The starting design is a 76-residue minibinder that lays its first strand alongside a strand of its target, a thioesterase from Burkholderiales, and rests its first helix against the neighboring surface. All structures and binding effects here are computational predictions, not experimental measurements.

Target sequence: MSEESSVCPLKVGGVFRCVMPVRWGDMDAVGHVNNTLYFKYVEEARAQCFEAEQVYFPHGRVPLLAHASFDFLKSVVYPATVAVLMTVTRIGRSSLTFDVTIEVEGEPGVPYAKGKNVVVVADRESGQSSPWTAAELEHLARFFV

Starting design: SDDDDGYRATLNRVTDPPPGKIQYTVIVENLRTGERYEAVVEESRLDRFLRIVSDYLYRVIAGEPLEEVMEEVERQ

Folding the sequences together gives this model.
């Protein structure tokens, strides 16, 4: 195994962009995506980059959502394709902080919501957090570019 | 243009919950007025709680006190 301790491939400012279509059923009675579904869109984006069953689950480690926030700015209307942009702002010993922006394809740079997430990696059995492994950071770096 | 902004929702995982529970402190804030409401919500109820908050928000924008609206949300 190569030595990874002195180099962190995951960088502050790295961005993961996850796109997904809005479903007609996502609309509320007034014809807009219910704002709480923005949290679910981010949950999907997190699953795509943090769900690495070969990296986390076999080693008894789980990513936990410690914090999530959104300022709700504009309502998404069907039909649309949502882009979730997650930008790393801090790499802690056992945590990752990233800014989140909800955008709509065709309107780049127009935020529909803006917020923050903090994820902490912990041992599934004990619940204790412990430092990111080199393999975990390398995995995340493939998504946050 | 869209004019339904003006609130923030924040979820903080409770660090010392009752045994076997996963809980979040949920903070709802009217960004225009500074009114703020805080509740502890079980993870299993979080999605429903937030959906109801979103449905009731127009009442807060129309001038109802946030705390009174959120008390109704909690009864749902």
């Amino acid at each position: 195994m190569s030595e990874e301790s002195s180099v962190c491939p995951l960088k502050v400012g790295g961005v993961f962009r996850c796109v997904m279509p809005v479903r007609w059923g996502d609309m509320d009675a007034v014809g807009h995506v219910n704002n709480t579904l923005y949290f679910k869109y981010v949950e999907e984006a997190r699953a795509q980059c943090f769900e690495a069953e070969q990296v986390y689950f076999p080693h008894g480690r789980v990513p936990l959502l410690a914090h999530a926030s959104f300022d709700f700015l504009k309502s998404v209307v069907y039909p649309a394709t949502v882009a979730v942009l997650m930008t790393v702002t801090r790499i802690g010993r056992s945590s990752l902080t990233f800014d989140v922006t909800i955008e709509v394809e065709g309107e780049p740079g127009v935020p529909y919501a803006k917020g923050k997430n903090v994820v902490v990696v912990a041992d599934r059995e004990s619940g204790q957090s412990s430092p990111w492994t080199a393999a975990e950071l390398e995995h995340l770096a493939r998504f946050f570019v | 243009s869209d004019d339904d902004d003006g609130y923030r929702a924040t979820l903080n995982r409770v660090t010392d919950p009752p045994p076997g529970k996963i809980q979040y402190t949920v903070i709802v804030e009217n960004l225009r007025t500074g009114e703020r409401y805080e509740a502890v919500v079980e993870e299993s109820r979080l999605d429903r709680f937030l959906r109801i908050v979103s449905d009731y928000l127009y009442r807060v924008i129309a001038g109802e006190p946030l705390e009174e609206v959120m008390e109704e949300v909690e009864r749902q």

Binder residues Tyr7, Ala9, Leu11 and Arg13 form backbone hydrogen bonds with target Phe72, Phe70, Ala68 and Ala66, respectively. Binder Arg8 and Asp47 form salt bridges with target Asp71 and Lys40, while binder Ala9, Leu11 and Leu50 gather around target Phe39. Each trial is compared with the parent, the best design up to that point.

What happens with R8E+R51K, in the first strand and first helix? The pair is predicted to weaken binding greatly. Glutamate replaces the salt bridge to target Asp71 with two neighboring negative charges, while binder residue 51 only grazes target Asn34 and Thr36 as either arginine or lysine. Repulsion is a plausible cause, though this trial does not separate the substitutions.

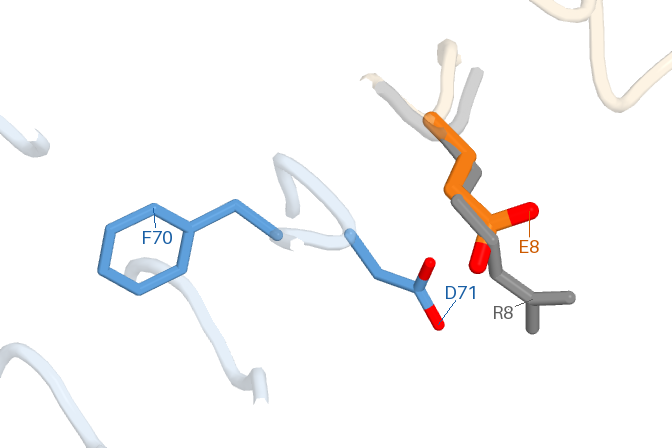
R8E is shown beside target Phe70 and Asp71, with the old side chain gray, the new one orange and target residues blue. Dashes in these pictures mark polar contacts in a single prediction; the text counts only contacts that most of the models share.

How does R8I+L50I, with isoleucine at both sites, fare? It is predicted to weaken binding sharply. The bridge to target Asp71 disappears, and where binder Leu50 lies against target Thr36 and Phe39, Ile50 merely brushes Thr36. Either loss could contribute.

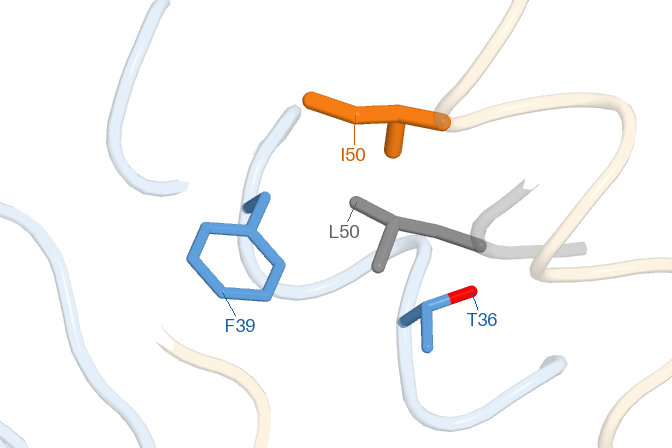
L50I is shown with target Thr36 and Phe39.

What follows when A9Y+S54L enlarges two small side chains? Predicted binding weakens greatly. Binder Tyr9 keeps alanine's contacts with target Phe39, Phe70 and Phe72, and Leu54, in the helix, presses on target Asn35 and Thr36, which serine hardly reaches. Crowding is possible, but the contacts do not explain the loss.

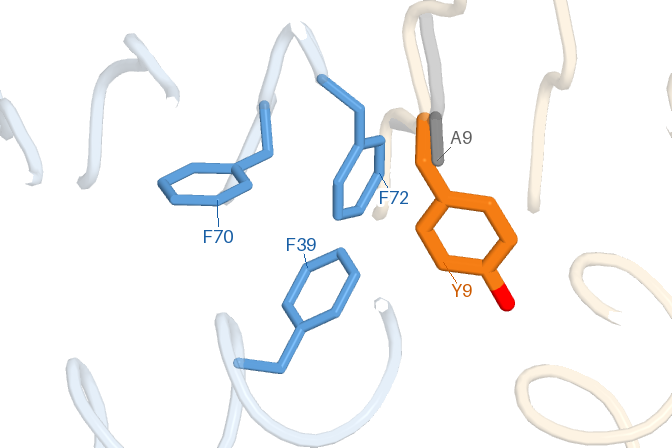
A9Y is shown with target Phe39, Phe70 and Phe72.

What does R8L do alone? This substitution is predicted to weaken binding. Leucine only skims target Ser69, Phe70 and Asp71, and it has no charge to sustain arginine's salt bridge, which probably accounts for the decline.

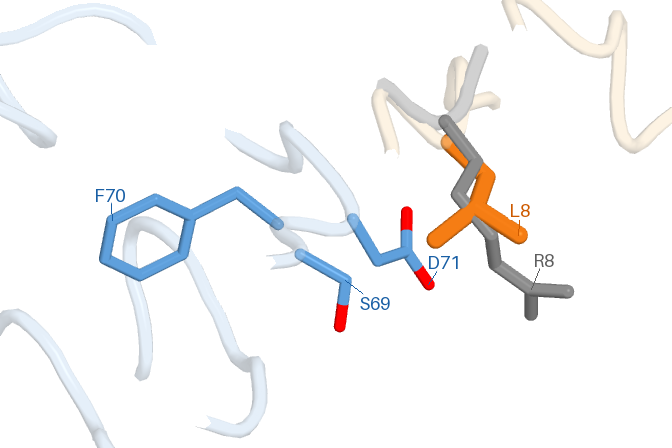
R8L appears beside target Ser69, Phe70 and Asp71.

How does N12D, adding a negative charge to the first strand, compare? Predicted binding is about the same, and the parent stays. Aspartate, like asparagine, hydrogen bonds to target His67. Elsewhere, binder Tyr58 gains contacts with target Asp28 and Val30, without evident benefit.

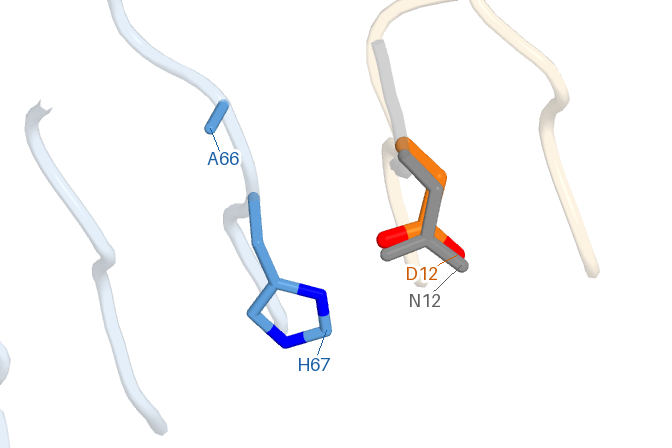
N12D appears beside target Ala66 and His67.

What is the effect of the short, branched side chain in R8V? It is predicted to weaken binding greatly. Valine gives up the salt bridge and scarcely meets target Phe70 and Asp71. The missing charge is again a likely cause, though the contacts leave unclear why valine fares worse than leucine.

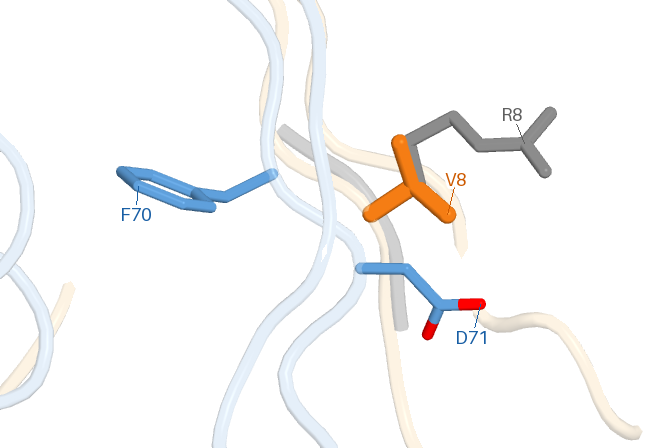
R8V is drawn with target Phe70 and Asp71.

What about R13N, farther along the strand? The substitution is predicted to weaken binding. Asparagine preserves the backbone hydrogen bond and packing with target Ala66 but no longer reaches target Leu64. This suggests that arginine's long hydrocarbon stem provides useful nonpolar contact.

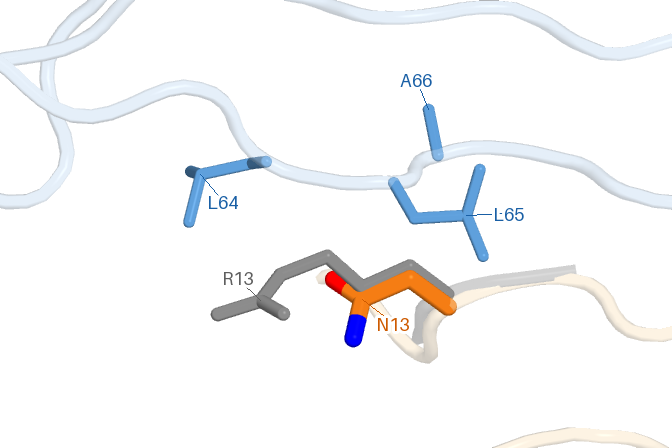
R13N is drawn with target Leu64, Leu65 and Ala66.

How does R8E behave by itself? Predicted binding weakens sharply. An acid again sits near target Asp71 in place of the salt bridge, presumably repelling it. The charge reversal is therefore enough for a large loss without R51K.

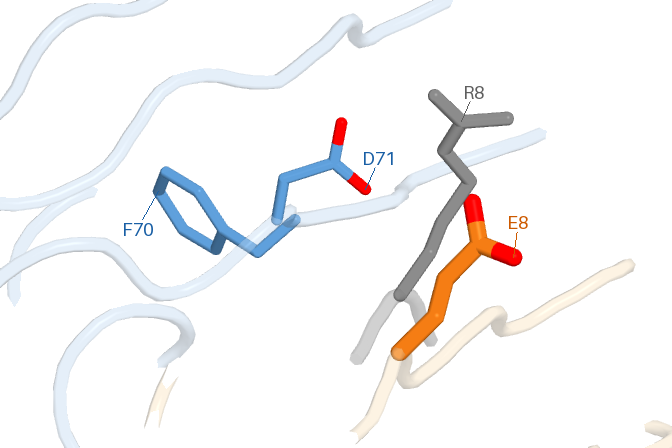
R8E is shown near target Phe70 and Asp71.

What comes of Y7L, which removes an aromatic ring early in the strand? It is predicted to strengthen binding, and this variant becomes the parent. Leucine keeps the backbone hydrogen bond to target Phe72 but loses tyrosine's packing there, while binder Asp4 gains contact with target Leu73. The smaller side chain may let the adjacent binder loop settle closer.

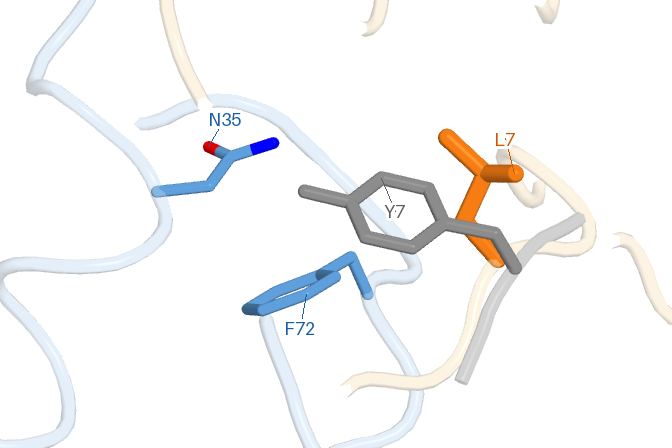
Y7L is shown near target Asn35 and Phe72.

How does this parent respond to D5Q+Y24W, in that loop and the second strand? Together they are predicted to strengthen binding, and both are carried forward. Binder Gln5 retains aspartate's backbone bond to target Phe72, adds hydrogen bonds to target Asn35 and Ser75, and rests against target Phe72 and Leu73. Binder Trp24 trades tyrosine's hydrogen bond to the backbone of target Leu65 for packing against that residue. Binder Asp3 also gains a salt bridge to target Lys74, while binder Leu11 loses packing with target Ala68. The longer amide and broader ring may both help, but neither is tested alone.

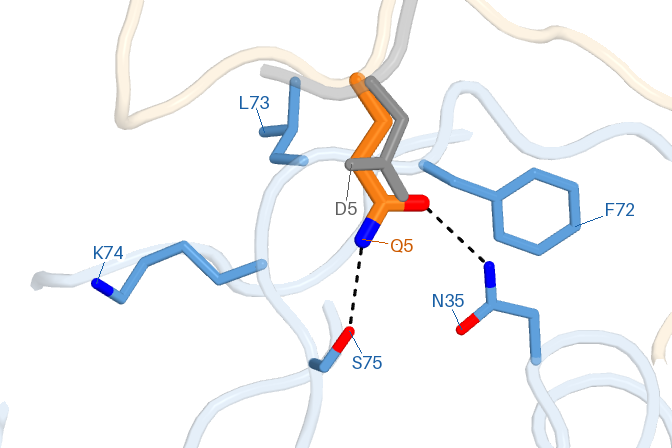
D5Q appears with target Asn35, Phe72, Leu73, Lys74 and Ser75.

What does A9Y do as a single substitution? It is predicted to weaken binding. Contacts with target Phe39, Phe70 and Phe72 persist, but binder Asp3 loses its bridge to target Lys74 and binder Ser54 its packing with target Thr36. Fitting a bulky, rigid ring here may shift other parts of the binder.

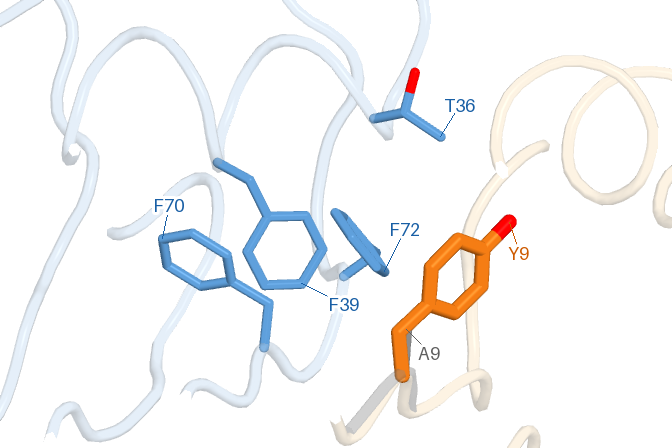
A9Y appears with target Thr36, Phe39, Phe70 and Phe72.

What results from R8K+L11E, both in the first strand? Predicted binding weakens greatly, and the binder cannot be placed reliably, so its new contacts are unknown. In the parent, Arg8 pairs with target Asp71, and Leu11 meets target Phe39 while bonding to the backbone of target Ala68. Lysine preserves the positive charge, whereas glutamate would put a charge against a nonpolar ring. That makes L11E a suspect, although its effect is not isolated.

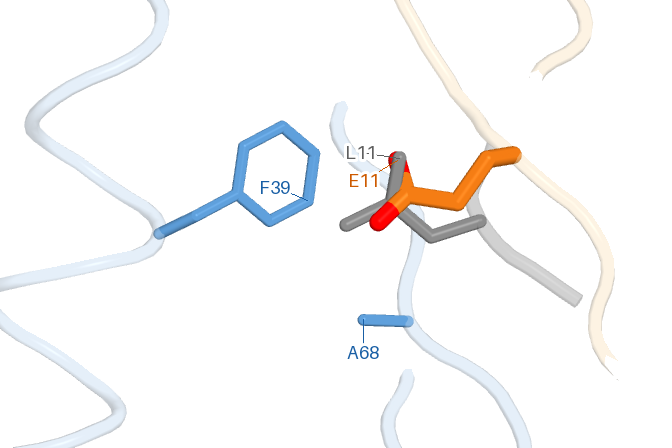
L11E is shown with target Phe39 and Ala68, with the variant superimposed on the parent's pose.

How does the long, flexible side chain of A9M fare? Predicted binding is essentially unchanged, so alanine stays. Methionine makes the same backbone bond to target Phe70 and also lies against target Phe39 and Phe72. It may bend to fit where tyrosine cannot.

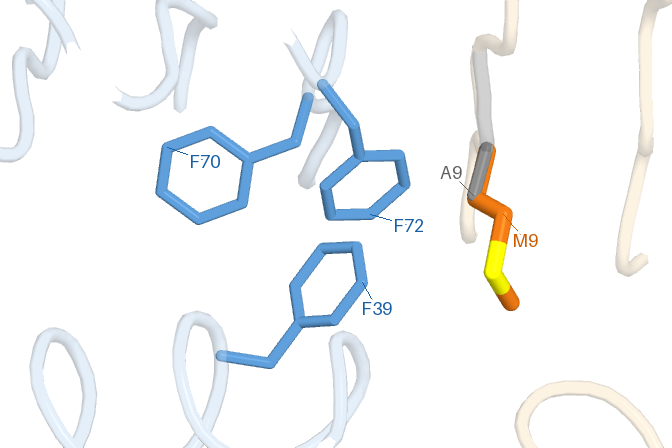
A9M is drawn beside target Phe39, Phe70 and Phe72.

What happens in the helix with L50T? The substitution is predicted to weaken binding. Threonine still contacts target Thr36 but lacks leucine's backbone hydrogen bond to it. Binder Ser54 also loses packing there, although binder Tyr58 gains contact with target Asp28. Threonine, like isoleucine, branches close to the backbone and may seat this helix less well.

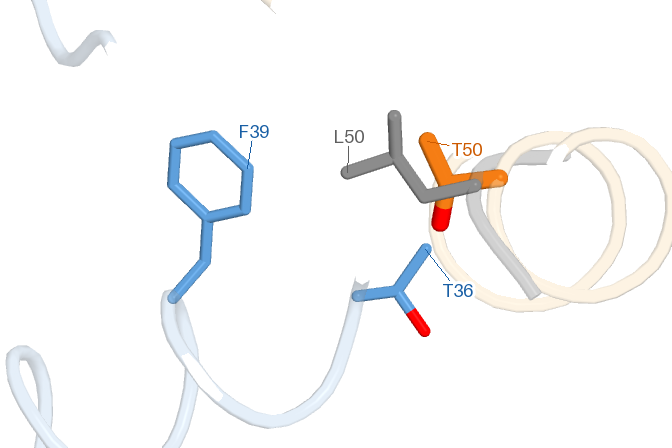
L50T is drawn beside target Thr36 and Phe39.

What if S54G removes a side chain from the helix? This is predicted to strengthen binding, and the variant becomes the parent. Serine hydrogen bonds to target Asn34 and the backbone of Asn35 and leans on Asn34 and Thr36, whereas glycine only brushes target Asp28, Asn34 and Thr36. Binder Val53, however, now meets target Thr36. A closer fit of the helix may outweigh the lost hydrogen bonds.

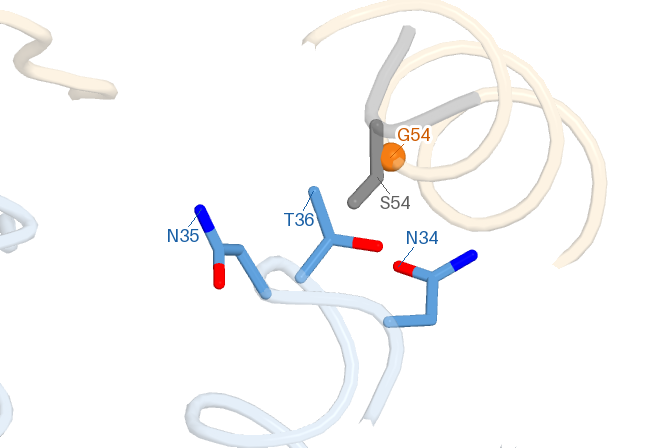
S54G is shown with target Asn34, Asn35 and Thr36.

What does A9M do once binder Gly54 is in place? Predicted binding again holds about level, and the parent is retained. Methionine adds target Thr36 to alanine's contacts, but binder Val53 loses its own contact with that residue. The two changes may cancel.

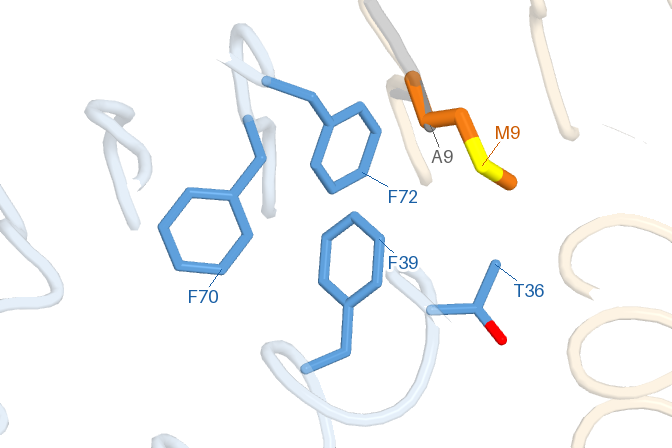
A9M is shown with target Thr36, Phe39, Phe70 and Phe72.

How does an aromatic ring, introduced by N12Y, affect the design? It makes little difference to predicted binding and is not kept. The hydrogen bond to target His67 gives way to packing, suggesting that either kind of contact serves here.

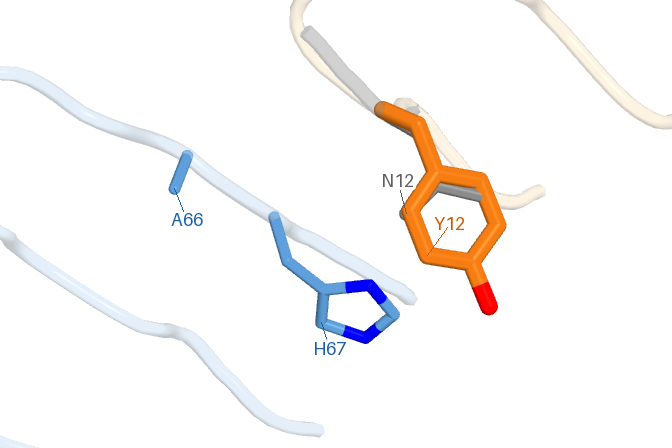
N12Y appears near target Ala66 and His67.

What follows from D4T, in the loop before the first strand? Predicted binding stays much the same, and so does the parent's standing. Aspartate packs against target Leu73 and bonds to its backbone, while threonine only grazes it. Binder Gln5 also loses its backbone bond to target Phe72. The contacts do not explain why these losses cost so little.

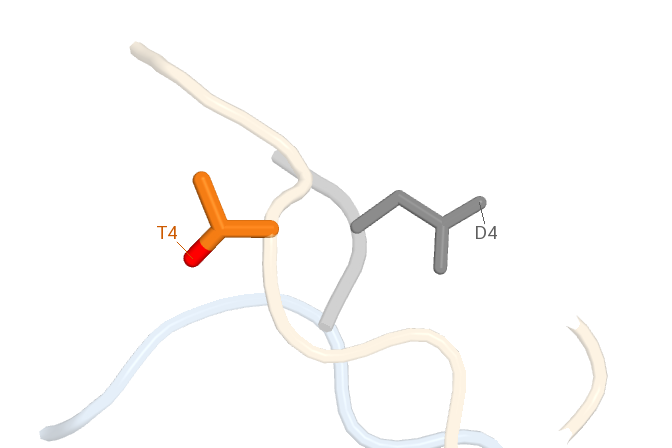
D4T is shown with the parent superimposed on the new pose and no target residue near enough to draw.

What is the outcome of R13L+G54Y, in strand and helix? The pair is predicted to weaken binding greatly. Binder Leu13 keeps arginine's contacts with target Ala66 but loses target Leu64. Unlike glycine, binder Tyr54 hydrogen bonds to target Asp28 and presses on Asp28, Asn34 and Asn35. Meanwhile, binder Asp47 loses packing with target Lys40, and binder Leu50 and Arg51 lose backbone hydrogen bonds to target Thr36 and Asn34. The ring may pry the helix away, though either substitution could contribute.

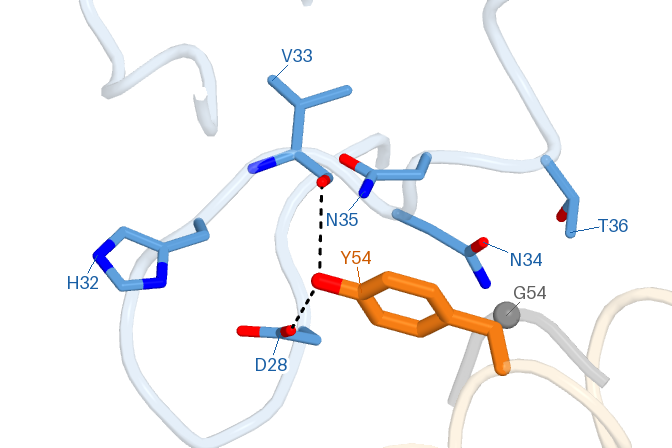
G54Y appears with target Asp28, His32, Val33, Asn34, Asn35 and Thr36.

The best design in the series carries D5Q+Y7L+Y24W+S54G. It is predicted to bind far more strongly than the start, and its interface is modelled with confidence.

Its sequence: SDDDQGLRATLNRVTDPPPGKIQWTVIVENLRTGERYEAVVEESRLDRFLRIVGDYLYRVIAGEPLEEVMEEVERQ

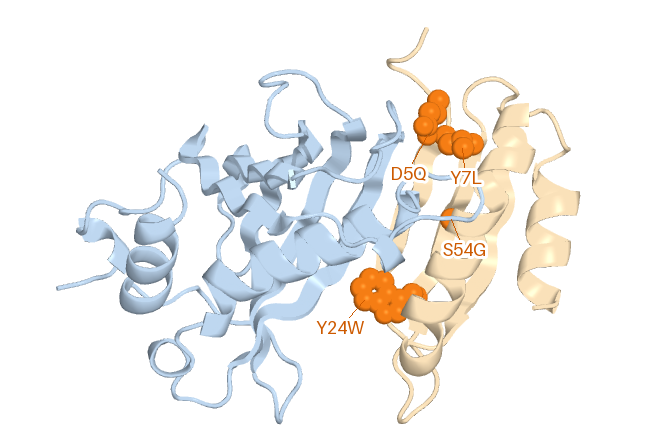
The whole final complex is shown with the target pale blue, the binder pale orange and the side chains that differ from the start as orange spheres.

Against this target, the predictions favor a binder strand paired with the target backbone from Ala66 to Phe72. Along that strand they favor Arg8 opposite target Asp71, the long Arg13 reaching target Leu64, leucine over tyrosine at position 7, and alanine or flexible methionine at position 9. Nonpolar Leu11 beside target Phe39 is probably worth keeping, while binder positions 4 and 12 tolerate the alternatives tried. Binder Gln5 and Trp24 are favored as a pair, and the helix does best with Leu50 against target Thr36 and Gly54 leaving room nearby.

The predictions argue against acidic or nonpolar replacements for binder Arg8, tyrosine at position 9, asparagine at 13 and threonine at 50. They also caution against an acid at binder position 11 and bulk at 54, though that evidence comes only from paired substitutions.